Side-chain substitutions in a minibinder against a bacterial cupin

The target was a bacterial protein of the cupin family, with this sequence: MENFCKLADAMQFGAEKMKKTGLFETERLFCDVYCFEPGQSQSPHTHEGSDKIYFVVQGKGRFQIGDEGRELGEQEIAIAPSGQRHGVTNPGPERLVLLVFMAPKPSH

The starting design was a helical minibinder of 92 residues: NPGETPEERRRRLMNENYDVLMRDSIGLIKEAKAEGYSPEEIQAMLKELFEAHIRAAAKVVGVSEAAVRLYFKVAWEYLNAKYLGIEAPDAR

All structures were modeled, and the effects on binding are computed estimates that have not been tested by experiment.

The binder laid its first and third helices across the target's strands and adjoining loops. From helix 1, Arg11 and Asn15 reached the target's Glu71, Glu76 and Arg62, while Tyr18, Met22 and Ile26 covered the stretch from Arg62 to Gly69. From helix 3, Tyr71 met the target's Arg62, Glu71 and Pro91, Lys73 and Glu77 hydrogen-bonded to its Ser41 and Ser43, and Val74 and Tyr78 rested against its Pro44 and Gln64. Each mutant was made from the best design so far and compared with it, and substitutions were carried forward only if the calculation favored them.

1. With threonine in place of the binder's Glu77, predicted binding was weaker. Glutamate, in helix 3, had lain against the target's Pro44 and hydrogen-bonded to Ser43. Threonine kept the proline contact but lost the bond, probably because its hydroxyl sits too close to the helix to span the gap.

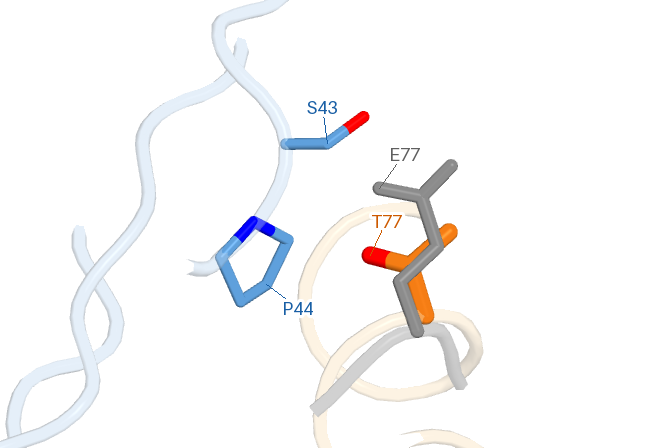
Threonine in place of Glu77 near the target's Ser43 and Pro44, with the old side chain gray, the new one orange and target residues blue. In every panel, a dashed line is a polar contact in that particular model; the description keeps to bonds found in a majority of the models.

2. Tryptophan in place of Arg11, together with serine in place of Leu70, was disfavored by the calculation. Arginine had formed a salt bridge with the target's Glu76 and a hydrogen bond to the backbone of Glu71, whereas tryptophan merely leaned on Lys60 and Glu71. The small serine only grazed the surface around Gly39, where leucine had packed. Either loss could have been responsible.

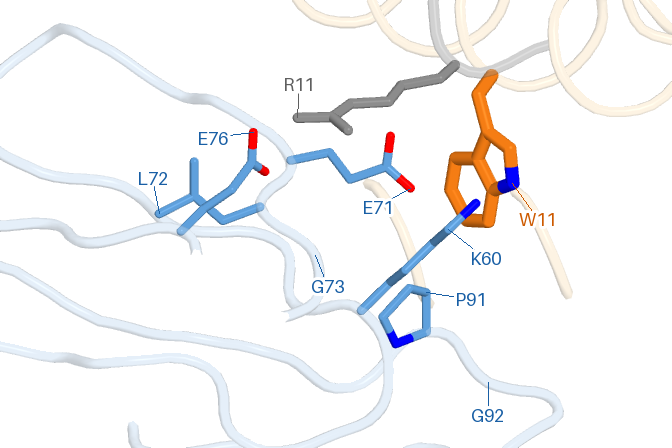
Tryptophan in place of Arg11, with the target's Lys60, Glu71 and Glu76.

3. Phenylalanine in place of both Leu70 and Lys82 greatly decreased predicted affinity, and the complex could not be modeled reliably. In helix 3, leucine had rested on the target's Gly39 and lysine had scarcely reached Arg85. A rigid ring may fit poorly against the backbone at Gly39, but the two substitutions were not separated.

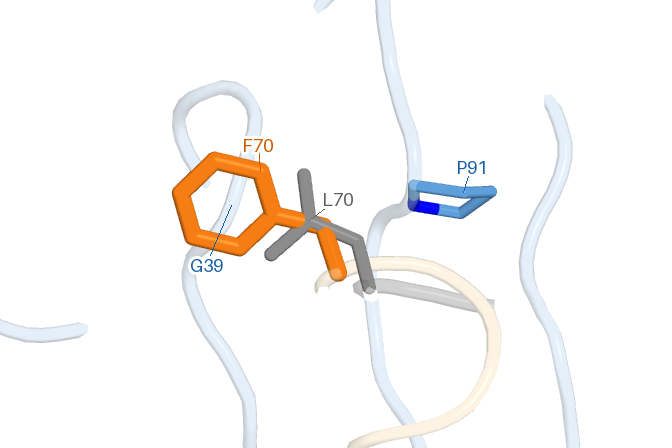
Phenylalanine in place of Leu70, with the target's Gly39 and Pro91.

4. The next mutant had glutamine in place of Arg11 and serine in place of Ile26, and its predicted binding was weaker. Glutamine hydrogen-bonded to the target's Glu71 but, being neutral, could not replace the salt bridge to Glu76. Serine gave up the contact that isoleucine had made with the target's Asp67. Helix 1 thus lost interactions at both ends of its binding face.

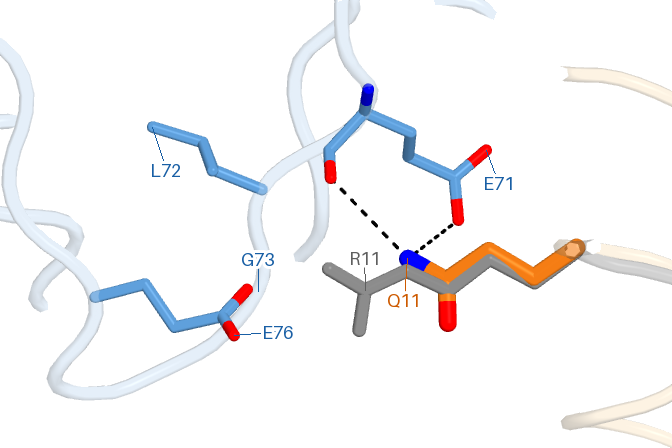
Glutamine in place of Arg11, with the target's Glu71 and Glu76.

5. Leucine in place of Asn15 was strongly disfavored by the calculation. The asparagine, in helix 1, had hydrogen-bonded to the target's Arg62 and to the backbone of Glu71. Leucine is similar in size but can neither donate nor accept such bonds. No dependable binding arrangement emerged, which suggests that this spot calls for a polar side chain.

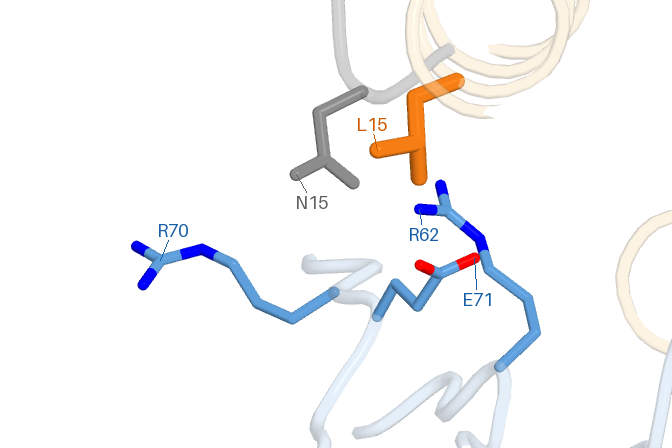
Leucine in place of Asn15, with the target's Arg62, Arg70 and Glu71.

6. Predicted affinity decreased with arginine in place of Glu77 and tryptophan in place of Tyr78. Arginine preserved the hydrogen bond to the target's Ser43 and the contact with Pro44. Tryptophan covered much of the tyrosine's site and bonded to the backbone of the target's Arg85, but the hydrogen bonds to Gly66 and Asp67 disappeared. Their loss is a plausible cause, although arginine may have contributed.

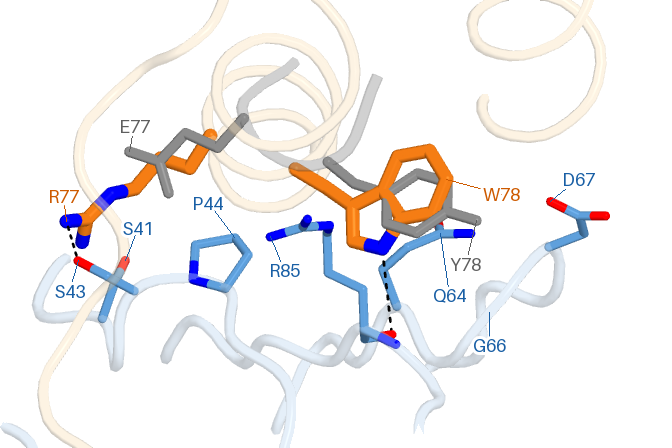
Tryptophan in place of Tyr78 and arginine in place of Glu77, with the target's Ser43, Pro44, Gly66, Asp67 and Arg85.

7. With phenylalanine in place of Tyr18, predicted binding was stronger. The helix 1 ring still lay on the target's Arg62 and Gly69, although the hydrogen bond to Gln64 went with the hydroxyl. In helix 3, Leu70 gained contact with the target's Pro91, and Val74 with Val88. The hydroxyl may have cost more to bury than its bond repaid, or its removal may have let the helices settle differently. This mutant became the best design so far.

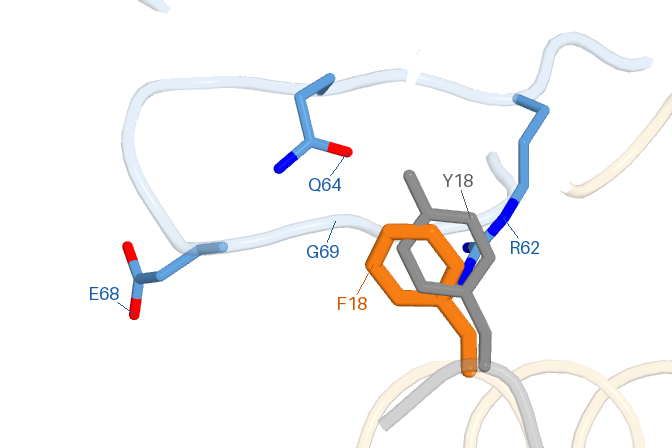
Phenylalanine in place of Tyr18, with the target's Arg62, Gln64 and Gly69.

8. The calculation disfavored arginine in place of the binder's Tyr71. Tyrosine had packed against the target's Arg62, Glu71 and Pro91 and hydrogen-bonded to the glutamate. Arginine made a salt bridge with that glutamate but no longer touched Arg62, and the binder's Arg10 lost its own bridge to the same glutamate. A positive charge close to the target's Arg62 was probably unwelcome, and the new ion pair may only have displaced an old one.

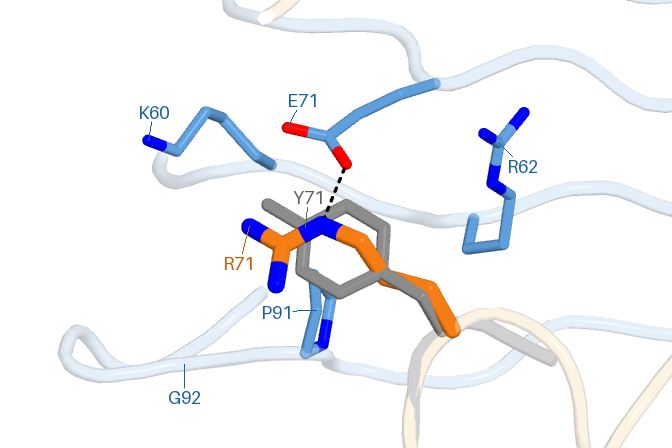
Arginine in place of Tyr71, with the target's Arg62, Glu71 and Pro91.

9. Lysine in place of Arg11 left predicted affinity essentially unchanged, and arginine was retained. Lysine lost the hydrogen bond to the backbone of the target's Glu71, yet still lay along that residue and paired with Glu76. Taken with the tryptophan and glutamine mutants, this suggests that the positive charge mattered more than the backbone bond.

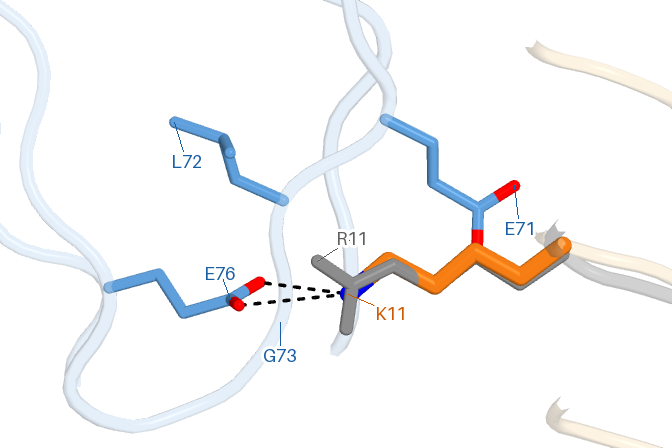
Lysine in place of Arg11, with the target's Glu71 and Glu76.

10. Glutamate in place of Arg10, combined with tyrosine in place of Phe18, gave weaker predicted binding. Arg10 had paired with the target's Glu71, despite lying near the like-charged Lys60, while glutamate made no lasting contact. Tyrosine recovered its hydrogen bond to the target's Gln64 but left Gly69. The result agreed with the earlier preference for phenylalanine, though the charge reversal may also have played a part.

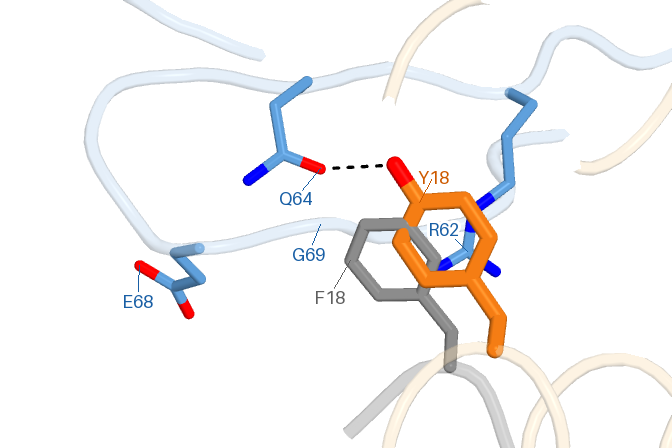
Tyrosine in place of Phe18, with the target's Arg62, Gln64 and Gly69.

11. When serine was put in place of Arg10 and asparagine in place of Glu77, predicted affinity fell sharply. The modeling gave no trustworthy placement of the binder. Both new side chains were shorter and uncharged, and may have been unable to maintain the salt bridge to the target's Glu71 and the hydrogen bond to its Ser43, respectively.

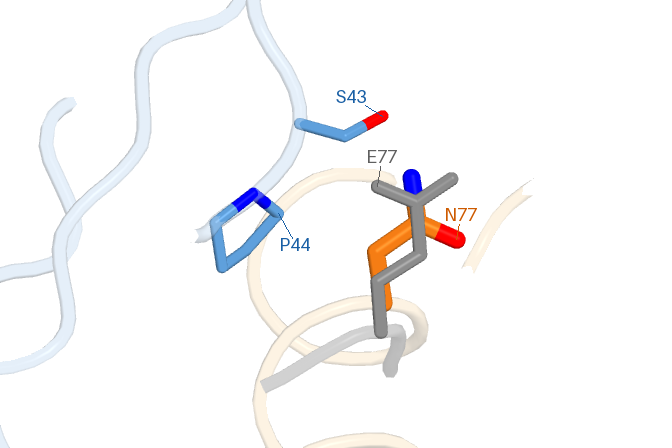
Asparagine in place of Glu77, with the target's Ser43 and Pro44.

12. Arginine in place of Lys73 and leucine in place of Val74 made little difference to predicted binding, and neither was kept. Arginine held the hydrogen bond to the target's Ser41 and added one to the backbone of Gly39, while leucine extended the valine's packing to Gly87 and Thr89. However, the binder's Asn15 lost its bond to the target's Arg62, and Tyr71 its bond to the target's Glu71. Gains and losses may have canceled.

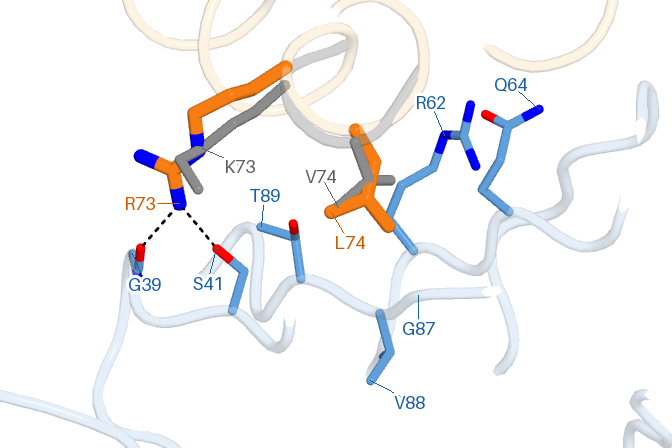
Leucine in place of Val74 and arginine in place of Lys73, with the target's Gly39, Ser41, Gln64, Val88 and Thr89.

13. The mutant with glutamate in place of Asp19 and phenylalanine in place of Tyr78 was heavily disfavored, and its position on the target was uncertain. Asp19 had formed a salt bridge with the target's Arg70, and Tyr78 had hydrogen-bonded to Asp67. Glutamate preserves the charge whereas phenylalanine removes the hydroxyl, so the latter seems the likelier cause, although it was not tested alone.

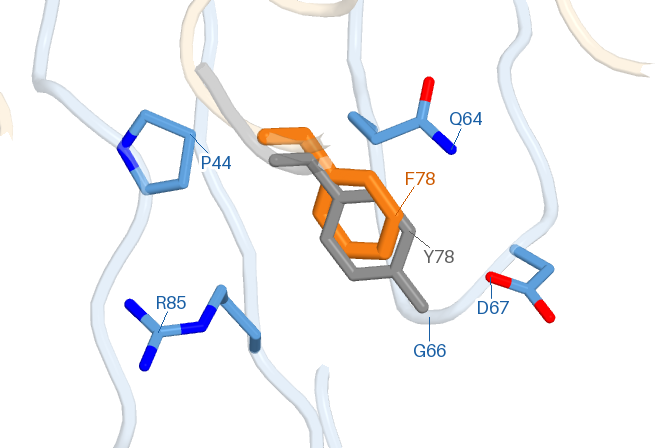
Phenylalanine in place of Tyr78, with the target's Pro44, Gln64, Gly66, Asp67 and Arg85.

14. Tyrosine in place of Glu87 decreased predicted affinity. From the binder's terminal loop, glutamate had formed a salt bridge with the target's Arg85, which tyrosine only brushed. The binder's Asn15 also lost its bond to the target's Arg62. An aromatic ring can stack on arginine, but here a complementary charge appeared to serve better.

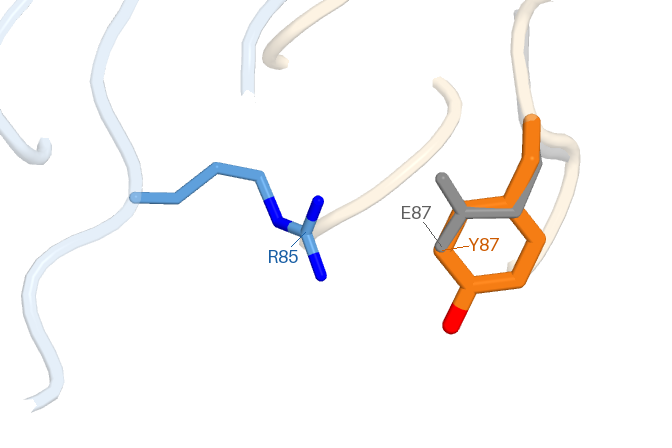
Tyrosine in place of Glu87, with the target's Arg85.

15. With leucine in place of Lys73 and lysine in place of Ala81, predicted binding was much weaker. Leucine could not continue the hydrogen bond to the target's Ser41. The new lysine bonded to the backbone of the target's Pro44, but it lay against the positively charged Arg85, whose salt bridge with the binder's Glu87 was lost. Both substitutions may have contributed.

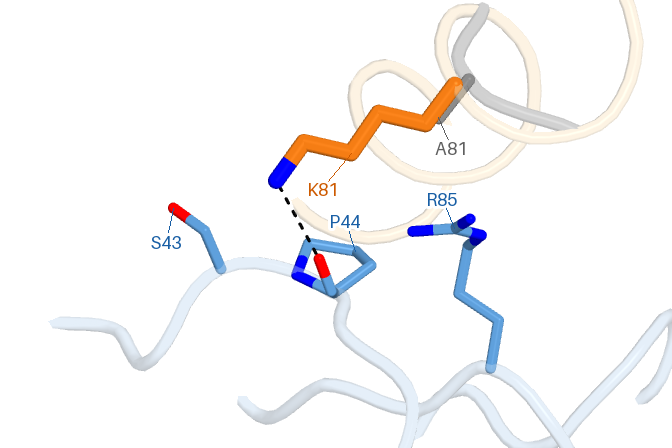
Lysine in place of Ala81, with the target's Ser43, Pro44 and Arg85.

16. Tyrosine in place of Ile26 and glutamate in place of Tyr78 caused a large drop in predicted affinity, leaving no credible model of the complex. Both original residues had touched the target's Asp67. Glutamate would remove a broad packing surface and bring a negative charge toward that aspartate, while the bulkier residue at position 26 might crowd it.

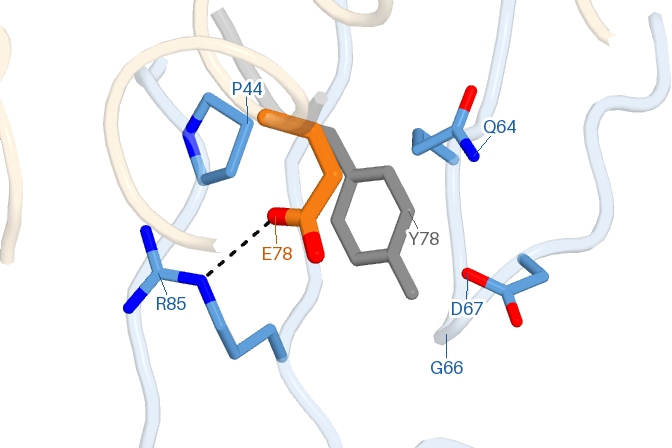
Glutamate in place of Tyr78, with the target's Pro44, Gln64, Asp67 and Arg85.

17. Proline in place of Ala52, together with histidine in place of Tyr71, was strongly favored by the calculation. The smaller histidine ring still packed against the target's Glu71 and Pro91, and it hydrogen-bonded to Arg62 rather than to the glutamate. The binder's Asn15 gained contact with the target's Arg70, and Tyr78 regained a bond to the backbone of Gly66. Position 52, in helix 2, stayed clear of the target, so contacts do not reveal what proline did. It often distorts helices and may have acted through the fold, so histidine cannot be given sole credit. Both were carried forward in the new best design so far.

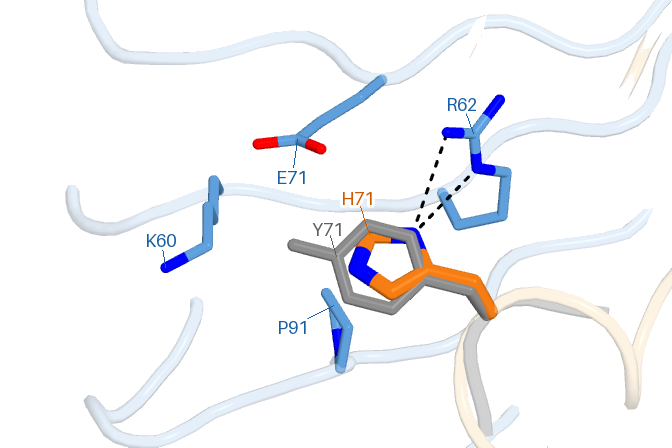
Histidine in place of Tyr71, with the target's Arg62, Glu71 and Pro91.

18. Predicted binding became far weaker with arginine in place of Tyr78, and the binder could no longer be placed with confidence. Tyrosine had lain among the target's Pro44, Gln64 and Arg85 while hydrogen-bonding to Gly66 and Asp67. Arginine might in principle pair with that aspartate, but it lacks the aromatic ring and would bring its charge near Arg85. Along with the other mutants at this position, this suggests that the site needs both ring and hydroxyl.

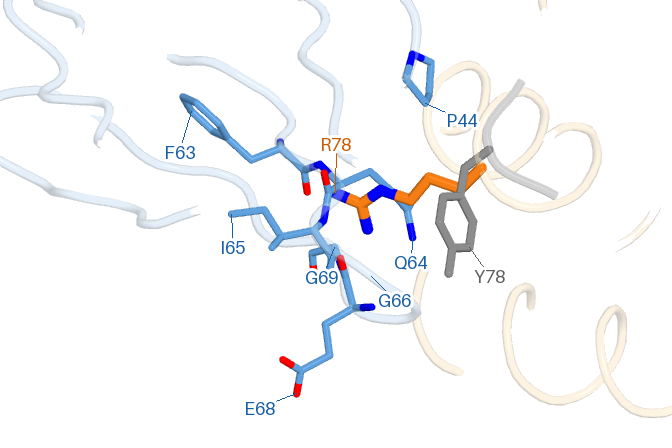
Arginine in place of Tyr78, laid onto the earlier design's pose, with the target's Pro44, Gln64 and Gly66.

19. Glutamate in place of both His71 and Lys82 left predicted affinity about the same, and the pair was not adopted. The binder's new Glu71 formed a salt bridge with the target's Arg62 and still touched Pro91, but it also sat near the target's own Glu71. The binder's Glu82 paired with the target's Arg85. Repulsion between the glutamates and loss of the histidine's packing may have offset the new attractions.

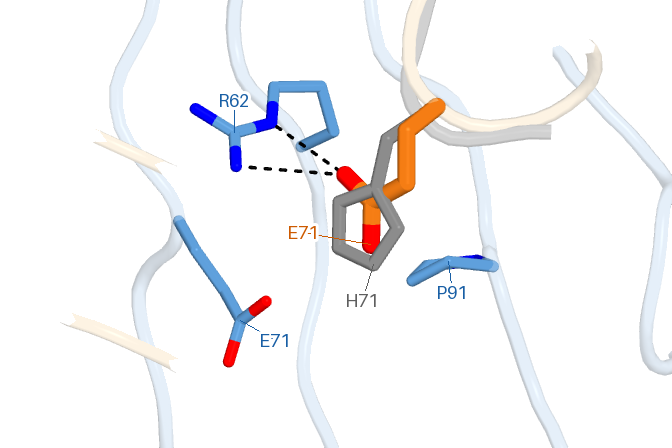
Glutamate in place of His71, with the target's Arg62, Glu71 and Pro91.

The best design overall was mutant 17, with phenylalanine in place of Tyr18, proline in place of Ala52 and histidine in place of Tyr71. Its interface was modeled with confidence, and its predicted binding was much stronger than that of the starting design.

Its sequence was: NPGETPEERRRRLMNENFDVLMRDSIGLIKEAKAEGYSPEEIQAMLKELFEPHIRAAAKVVGVSEAAVRLHFKVAWEYLNAKYLGIEAPDAR

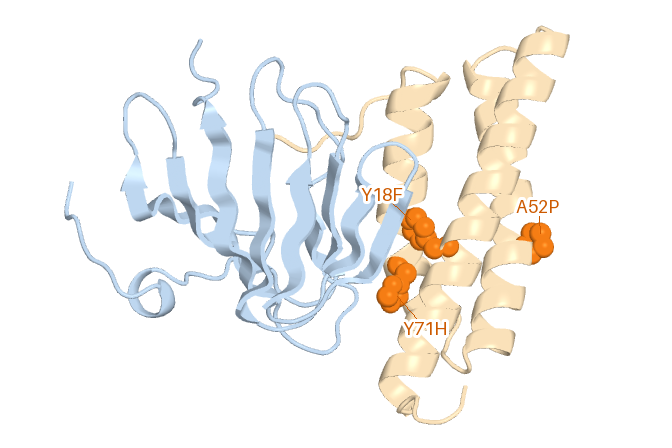
The whole final complex, with the target pale blue, the binder pale orange and the side chains that differ from the start as orange spheres.

Against this target, the predictions favor an interface carried by helices 1 and 3. In helix 1, they favor a positive side chain at position 11 for the target's Glu76, a small amide at 15 for its Arg62 and the backbone of Glu71, and a ring without a hydroxyl at 18. In helix 3, they favor tyrosine at 78, packed between the target's Pro44 and Arg85 and bonded to the Gly66–Asp67 loop. Long polar side chains appear to suit positions 73 and 77, which reach the target's Ser41 and Ser43, and aliphatic ones suit 70 and 74. Position 71 seems best served by a compact partner for the target's Arg62, such as histidine, which was favored in the company of Pro52. The target's Arg85 is best matched by an acidic residue, as at binder position 87.

The predictions argue against replacing Tyr78, making position 15 nonpolar or shortening the side chain at 77, and they suggest keeping added positive charge away from the target's Arg62 and Arg85. A new hydrogen bond or salt bridge did not by itself strengthen predicted binding, so each is best weighed against the contacts it displaces and the charges around it.